Shaping a nanobody against ribosomal protein uL29

The target is uL29, a small protein from the large subunit of the archaeal ribosome. The site of interest spans two helices and the start of the chain, and the binder is a nanobody, a single antibody domain with the binding loops CDR1, CDR2 and CDR3.

Target sequence: MAILRSDEIQGMDDSEMDERLTQLRKELMKINGVLASGGIPEDVGKAREIKRTIARIKTIKTQKTRGMGSKAQIKGKGEVSKKR

Starting nanobody: QVQLQESGGGLVQPGGSLRLSCAASGDISSFFILGWYRQSPGKQRELVATIFDSGTAFHVYSVKGRFTISRENAKNAWYLQMNSLKPEDTGVYYCHAKLYGYGDSWGQGTQVTVSS

Backbone model:
Amino acid sequence: MAILRSDEIQGMDDSEMDERLTQLRKELMKINGVLASGGIPEDVGKAREIKRTIARIKTIKTQKTRGMGSKAQIKGKGEVSKKR
Amino acid sequence: QVQLQESGGGLVQPGGSLRLSCAASGDISSFFILGWYRQSPGKQRELVATIFDSGTAFHVYSVKGRFTISRENAKNAWYLQMNSLKPEDTGVYYCHAKLYGYGDSWGQGTQVTVSS
């Protein structure tokens, strides 16, 4: 149920990720105001999804800052060929 | 679930404008996110713009300042106003809607061609 999937975030540069974080934090502030005024369960679910998406962007941003987010860097997954 | 139909695509000269519309078969007032995506020749589908149920909009950097997403809940529709069009904006444009909890809905796509 992700607002943004990990692969969509991986394609963003740092400035675009920062703008998305700003947008999401603004949305979270609005929803928190609604919840303080007697919100409904749907509003709680929206807040949860926004928080998860913020966390996902932060994680990917940190990975790219460590140099692991380079588009040229490929880590081999263990796709083990059966011996012949 | 909700069916989406795009309209407003076509052929336009560079610097021209188009307005895309997406009509939904149901009430969109509870939809969490509405959006527009595009697929350029030889590329994967990419995000263009989104708008939350609160009215907060996001536009990708390549269209920021030229494209504007808007929504009109009373008409169960949302729009993409595209100004200052460039050849690189050529592609198939898809409207998209996400209801909280479940269910992405996509339109069939409308062709936008920007050529001299």
């Amino acid at each position: 149920m992700a607002i943004l999937r990990s692969d969509e975030i991986q394609g963003m540069d740092d400035s675009e990720m920062d703008e998305r974080l700003t947008q999401l934090r603004k949305e979270l502030m609005k929803i928190n105001g609604v919840l303080a005024s007697g919100g409904i369960p749907e509003d709680v679910g929206k807040a949860r999804e926004i928080k998860r998406t913020i966390a996902r962007i932060k994680t990917i941003k940190t990975q790219k800052t460590r140099g692991m987010g380079s588009k040229a860097q490929i880590k081999g997954k263990g796709e083990v060929s059966k011996k012949r | 679930q909700v069916q989406l139909q795009e309209s407003g695509g076509g052929l336009v000269q560079p610097g021209g404008s188009l307005r895309l519309s997406c009509a939904a078969s149901g009430d969109i007032s509870s939809f969490f996110i509405l959006g527009w995506y595009r697929q350029s020749p030889g590329k994967q589908r990419e995000l263009v713009a989104t708008i939350f149920d609160s009215g907060t909009a996001f536009h990708v950097y390549s269209v920021k300042g030229r494209f504007t997403i808007s929504r009109e809940n009373a008409k169960n529709a949302w729009y993409l106003q595209m100004n200052s069009l460039k050849p690189e904006d050529t592609g198939v444009y898809y409207c998209h809607a996400k209801l909280y909890g479940y269910g992405d809905s996509w339109g069939q796509g409308t062709q936008v061609t920007v050529s001299s």

Residues are numbered sequentially along each chain, without an antibody numbering scheme. Every structure and verdict here comes from computation, and no affinity has been measured. Each candidate makes one or two replacements in the current lead, the best design so far. At first that is the starting nanobody, which cannot be placed on the target with confidence.

1. The first candidate combines I33W in CDR1 with T56L in CDR2. Neither old residue has contacts we can trust. With these replacements in place, predicted binding is weaker than for the current lead. The new side chains are bulkier, but the placement remains uncertain, so contacts cannot explain the drop. Both are set aside.

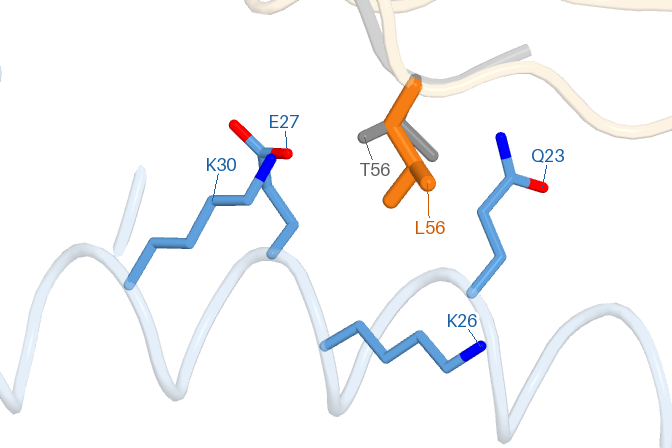
T56L near target Q23, K26, E27 and K30, with the old side chain gray, the new one orange and target residues blue. In every panel, a dashed line is a polar contact in that particular model; the text follows the consensus of the predictions, so the two can differ.

2. Next come L34M in CDR1 and Y102R in CDR3, again at positions with no known contacts. This pair is predicted to bind more tightly and becomes the current lead. The nanobody now has a position on the target, yet neither M34 nor R102 makes a lasting contact with it. The effect may be indirect, perhaps through loop shape, and neither replacement can claim it alone.

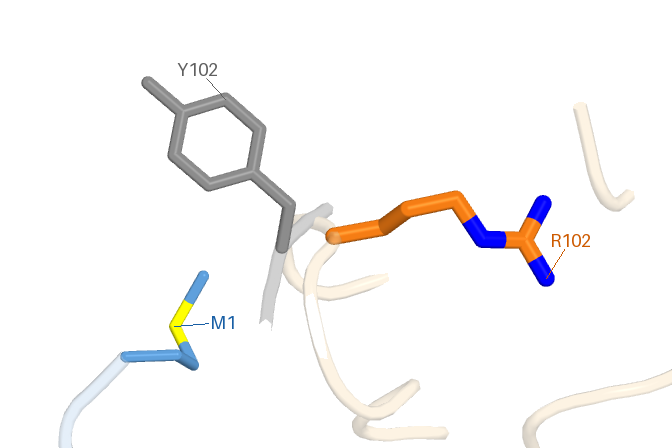
Y102R shown with target M1.

3. This candidate pairs F32Y with G55Q. Binder F32 rests against target I3, K46 and I50, while G55 in CDR2 only grazes target K30. Modelled engagement of the target wanes, and the lead stays. The variant no longer has a dependable placement. Tyrosine's hydroxyl may suit the greasy patch poorly, or the loop may need glycine's flexibility at 55.

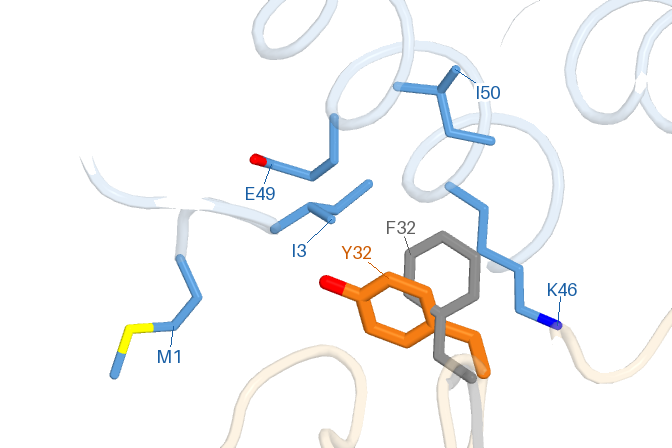
F32Y among target M1, I3, K46, E49 and I50.

4. Here F32G is joined by Y100E. Binder F32 covers target I3, K46 and I50, and Y100 in CDR3 lies along target E42, G45 and K46. When both replacements go in, predicted affinity falls sharply, and neither is kept. The model cannot settle on a binding position. Removing both rings probably costs much of the buried surface, and a glutamate at 100 could also be repelled by target E42.

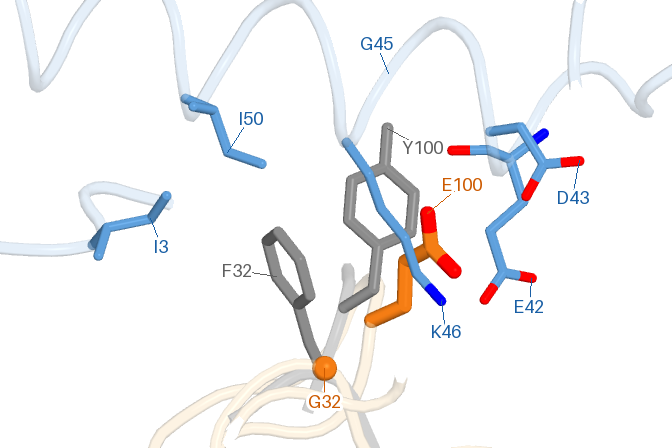
Y100E and F32G overlaid on the earlier design's pose, with target I3, E42, D43, G45, K46 and I50.

5. G103L adds a side chain in CDR3, where the glycine just brushes target M1. The variant shows reduced binding in the prediction and is dropped. L103 finds no consistent partner on the target. It may restrict the loop while offering nothing in return.

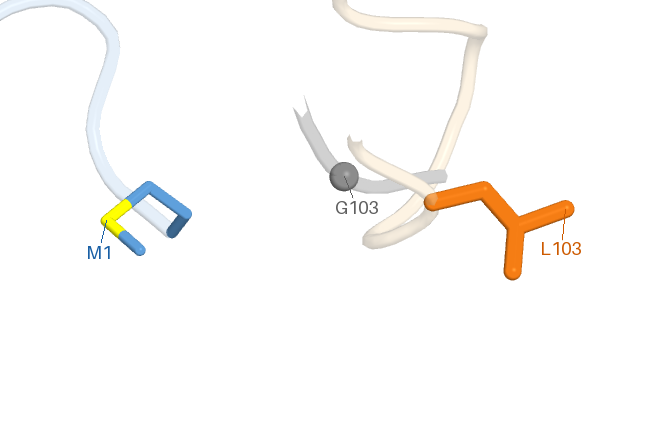
G103L beside target M1.

6. Now S54W comes with K98L. Binder S54 hydrogen-bonds to target E27. Binder K98 lies against target M1, A2 and I3 and hydrogen-bonds to the backbone of A2. Together the replacements make computed binding much weaker, so the lead is unchanged. No reliable placement survives. Leucine cannot supply lysine's hydrogen bond, and tryptophan may be too large for serine's spot, though their shares of the loss are unknown.

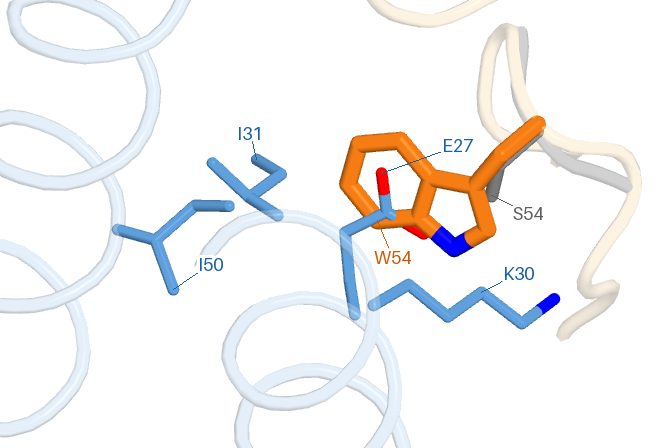
S54W overlaid on the earlier design's pose, with target E27, K30, I31 and I50.

7. F52N changes a CDR2 ring that nestles against target L24, E27 and I50. With asparagine in place, predicted binding is far weaker than for the current lead, and F52 stays. The nanobody's position becomes uncertain. A small polar amide is probably a poor substitute for a broad hydrophobic face beside leucine and isoleucine.

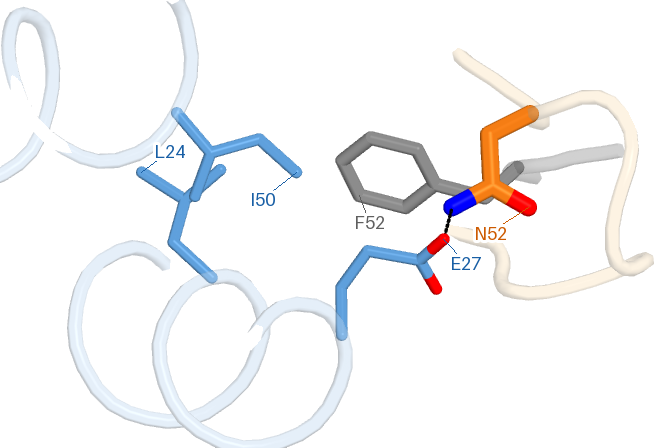
F52N with target L24, E27 and I50.

8. F32E puts an acid in place of the binder ring that meets target I3, K46 and I50. The model rates it as much looser than the current lead, and it is discarded. One might expect glutamate to pair with target K46, but no credible binding arrangement emerges. The patch seems to want nonpolar cover for its isoleucines and for the lysine's hydrocarbon stem.

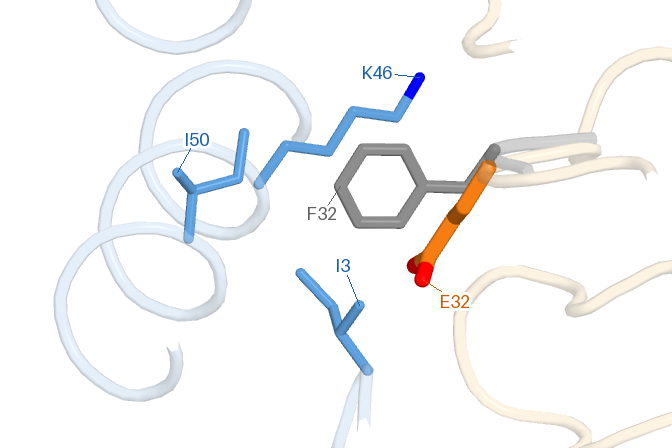
F32E overlaid on the earlier design's pose, with target I3, K46 and I50.

9. F52V swaps the ring against target L24, E27 and I50 for a small, branched hydrophobe. Predicted engagement drops steeply, and the lead again keeps F52. As with asparagine, the complex cannot be modelled with confidence. Being greasy is apparently not enough here, and valine probably lacks the reach.

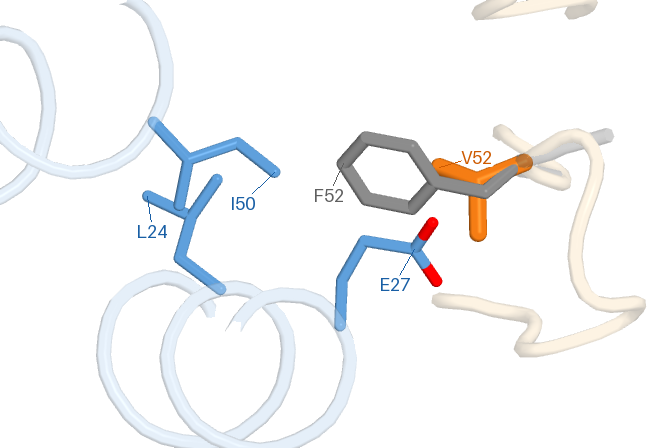
F52V overlaid on the earlier design's pose, with target L24, E27 and I50.

10. This candidate changes neighbors in CDR1, with F31L and F32W. Binder F31 has only a glancing contact with target K46, while F32 sits on target I3, K46 and I50. With the pair installed, predicted affinity rises, giving a new current lead. L31 makes no persistent contact, and W32 keeps the partners phenylalanine had. The larger indole plausibly covers them more fully, although F31L may contribute too.

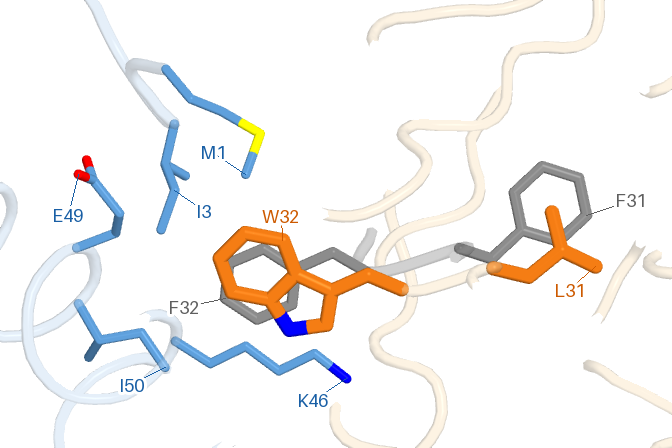
F32W and F31L with target M1, I3, K46, E49 and I50.

11. I33W returns, this time with S54G. Binder I33 leans on target I3, and S54 hydrogen-bonds to target E27 and, through its backbone, to target K30. The variant shows greatly reduced binding in the model and is not kept. W33 still meets I3 and G54 keeps the backbone bond, but the bond to E27 is gone. Binder D53 loses its salt bridge to target K46, along with an unfavorable closeness to E27, and binder T56 loses its hydrogen bond to K30. This suggests that one or both replacements unsettle CDR2.

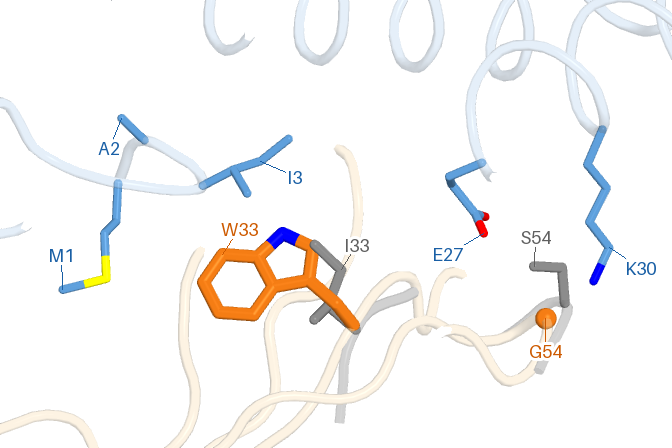
S54G and I33W with target M1, A2, I3, E27 and K30.

12. Next are T56A and Y100H. Binder T56 sits against target Q23 and E27 and hydrogen-bonds to E27 and K30, while Y100 covers target E42, G45 and K46. The pair makes predicted binding weaker, and the lead holds. H100 keeps tyrosine's partners and adds a hydrogen bond to the E42 backbone, but A56 has only a backbone bond to Q23. Elsewhere, binder W32 gains a hydrogen bond to target E27, S54 settles against target K30, and the backbone of Y61 bonds to target E16. These gains may not repay the loss of threonine's hydroxyl, though histidine could also be at fault.

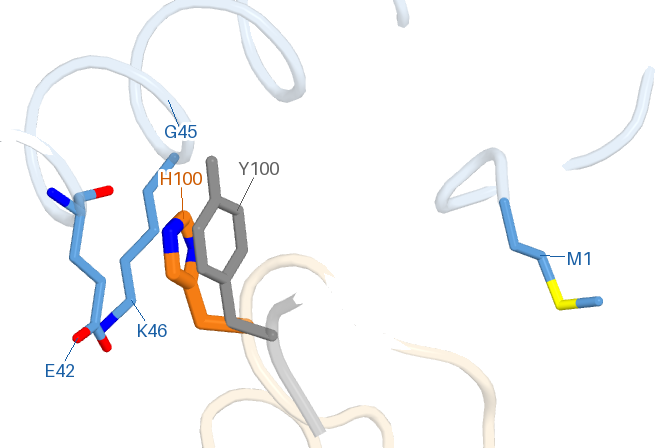
Y100H with target M1, E42, G45 and K46.

13. F52I tries a larger aliphatic residue than valine where the binder's ring meets target L24, E27 and I50. With it in place, computed binding is far weaker than for the current lead, so it goes no further. I52 touches E27 but neither L24 nor I50. A side chain that branches close to the backbone seems unable to span the patch as a flat ring does.

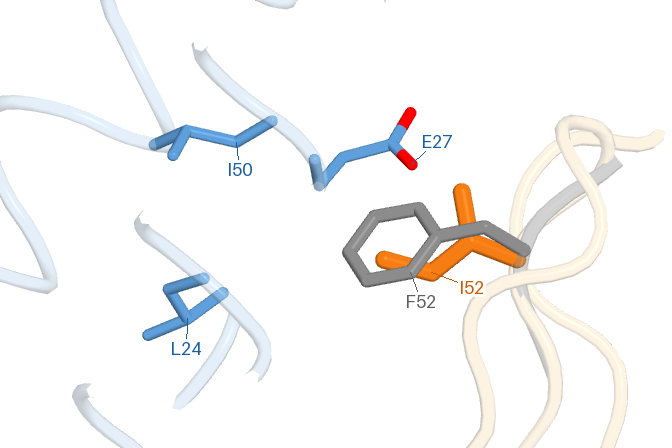
F52I with target L24, E27 and I50.

14. This candidate combines F52Y and S54R. Binder F52 contacts target L24, E27 and I50, and S54 hydrogen-bonds to target E27 and K30. The prediction is a much looser complex, and the lead remains. R54 keeps the backbone bond to K30, lies against that lysine and forms a salt bridge with target D43, but loses the bond to E27. Y52 touches only E27. The new charge pair apparently cannot make up for what is lost.

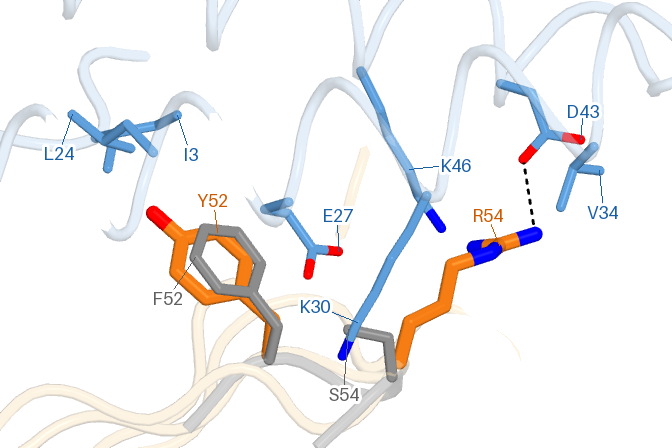
S54R and F52Y with target I3, L24, E27, K30, V34, D43 and K46.

15. F52Y alone adds just a hydroxyl to the ring against target L24, E27 and I50. Modelled engagement weakens, and phenylalanine is retained. Y52 contacts target Q23 and E27 and leaves L24 and I50, perhaps because the hydroxyl is awkward to bury there. The decline is milder than in the previous candidate, which implies that S54R added a cost of its own.

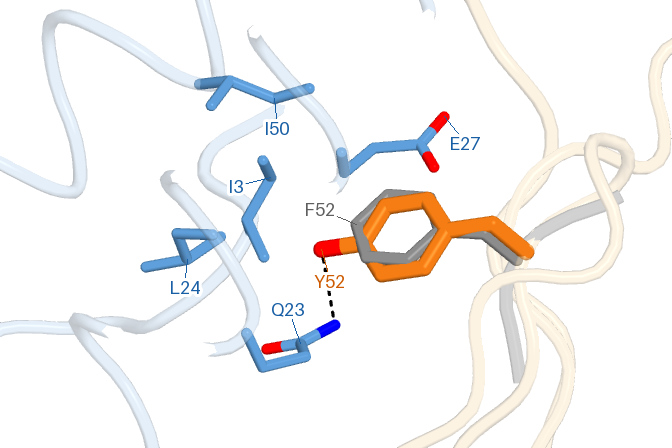
F52Y with target I3, Q23, L24, E27 and I50.

16. A57L enlarges a CDR2 residue whose backbone hydrogen-bonds to target Q23. When leucine goes in, predicted affinity holds about level, and the lead keeps its alanine. L57 only skims Q23, and the backbone bond is no longer seen. The extra bulk seems to find little to bury.

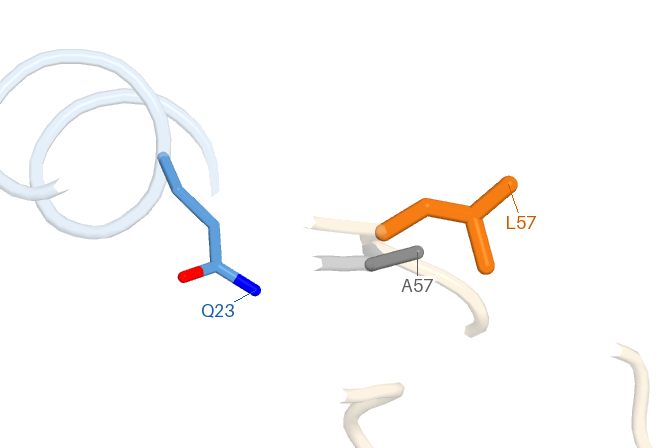
A57L beside target Q23.

17. Here W32Y is paired with F58T. Binder W32 spans target I3, K46 and I50, and F58 in CDR2 rests on target E16, R20 and Q23. This variant shows reduced predicted binding and is set aside. Y32 retains only K46 and T58 only Q23, although binder T56 gains a backbone hydrogen bond to Q23. Both replacements are smaller and more polar, and lost packing at either could account for the result.

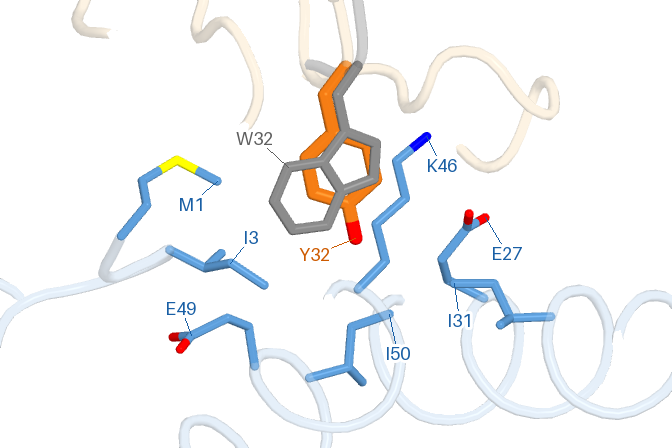
W32Y with target M1, I3, E27, I31, K46, E49 and I50.

18. F58L replaces the binder ring on target E16, R20 and Q23 with an aliphatic side chain. It makes predicted binding stronger and is carried forward. L58 keeps R20 and Q23 and trades E16 for E19. Binder S54 gains a hydrogen bond to target K30 and T56 a backbone bond to Q23, while binder T50 loses its bond to R20. Leucine may let CDR2 sit more snugly along the helix while still offering the nonpolar reach that threonine lacks.

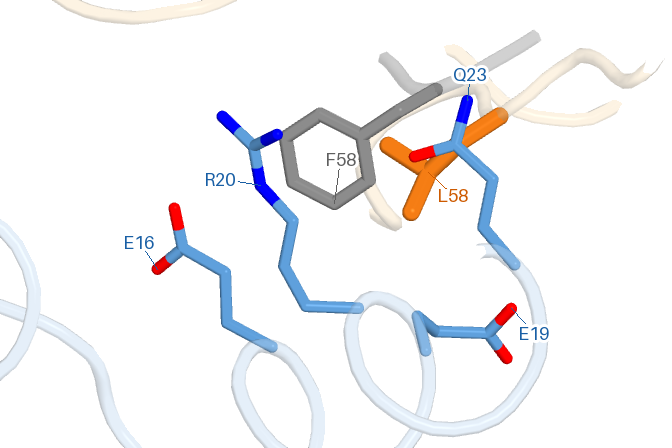
F58L with target E16, E19, R20 and Q23.

That last candidate is the best design overall, carrying F31L, F32W, L34M, F58L and Y102R. It is predicted to bind far better than the starting nanobody, though its modelled interface is only moderately certain.

Final nanobody: QVQLQESGGGLVQPGGSLRLSCAASGDISSLWIMGWYRQSPGKQRELVATIFDSGTALHVYSVKGRFTISRENAKNAWYLQMNSLKPEDTGVYYCHAKLYGRGDSWGQGTQVTVSS

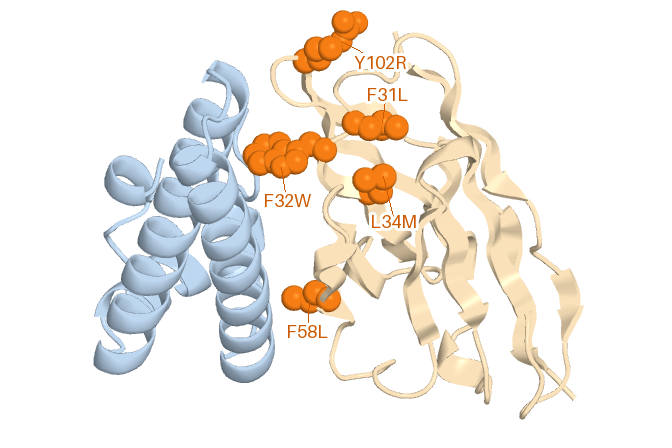
The whole final complex, with the target pale blue, the binder pale orange and side chains that differ from the start as orange spheres.

So what does uL29 want from a binder? The predictions favor aromatic side chains at binder positions 32 and 52. Tryptophan at 32 covers target I3, K46, E49 and I50, with binder I33 also meeting I3. At 52, which ends up against target Q23, L24 and E27, phenylalanine outperforms asparagine, valine, isoleucine and even tyrosine. At 58, leucine is preferred to phenylalanine against target E19, R20 and Q23.

Around this core, the favored design uses small hydroxyl side chains, S54 and T56, to hydrogen-bond with target E27 and K30. Binder D53 and framework K64 form salt bridges with target K46 and E19, respectively. In CDR3, K98 bonds to the backbone of target A2, and Y100 covers target E42, G45 and K46. The evidence for 54, 56, 98 and 100 comes from paired replacements, so it is less firm, and 53 and 64 were never varied.

The predictions argue against an acid at 32, against shrinking the ring at 52 or making it polar, and against leucine in place of glycine at 103. They also give no reason to trade the small polar residues of CDR2 for bulk, even when that buys a new salt bridge.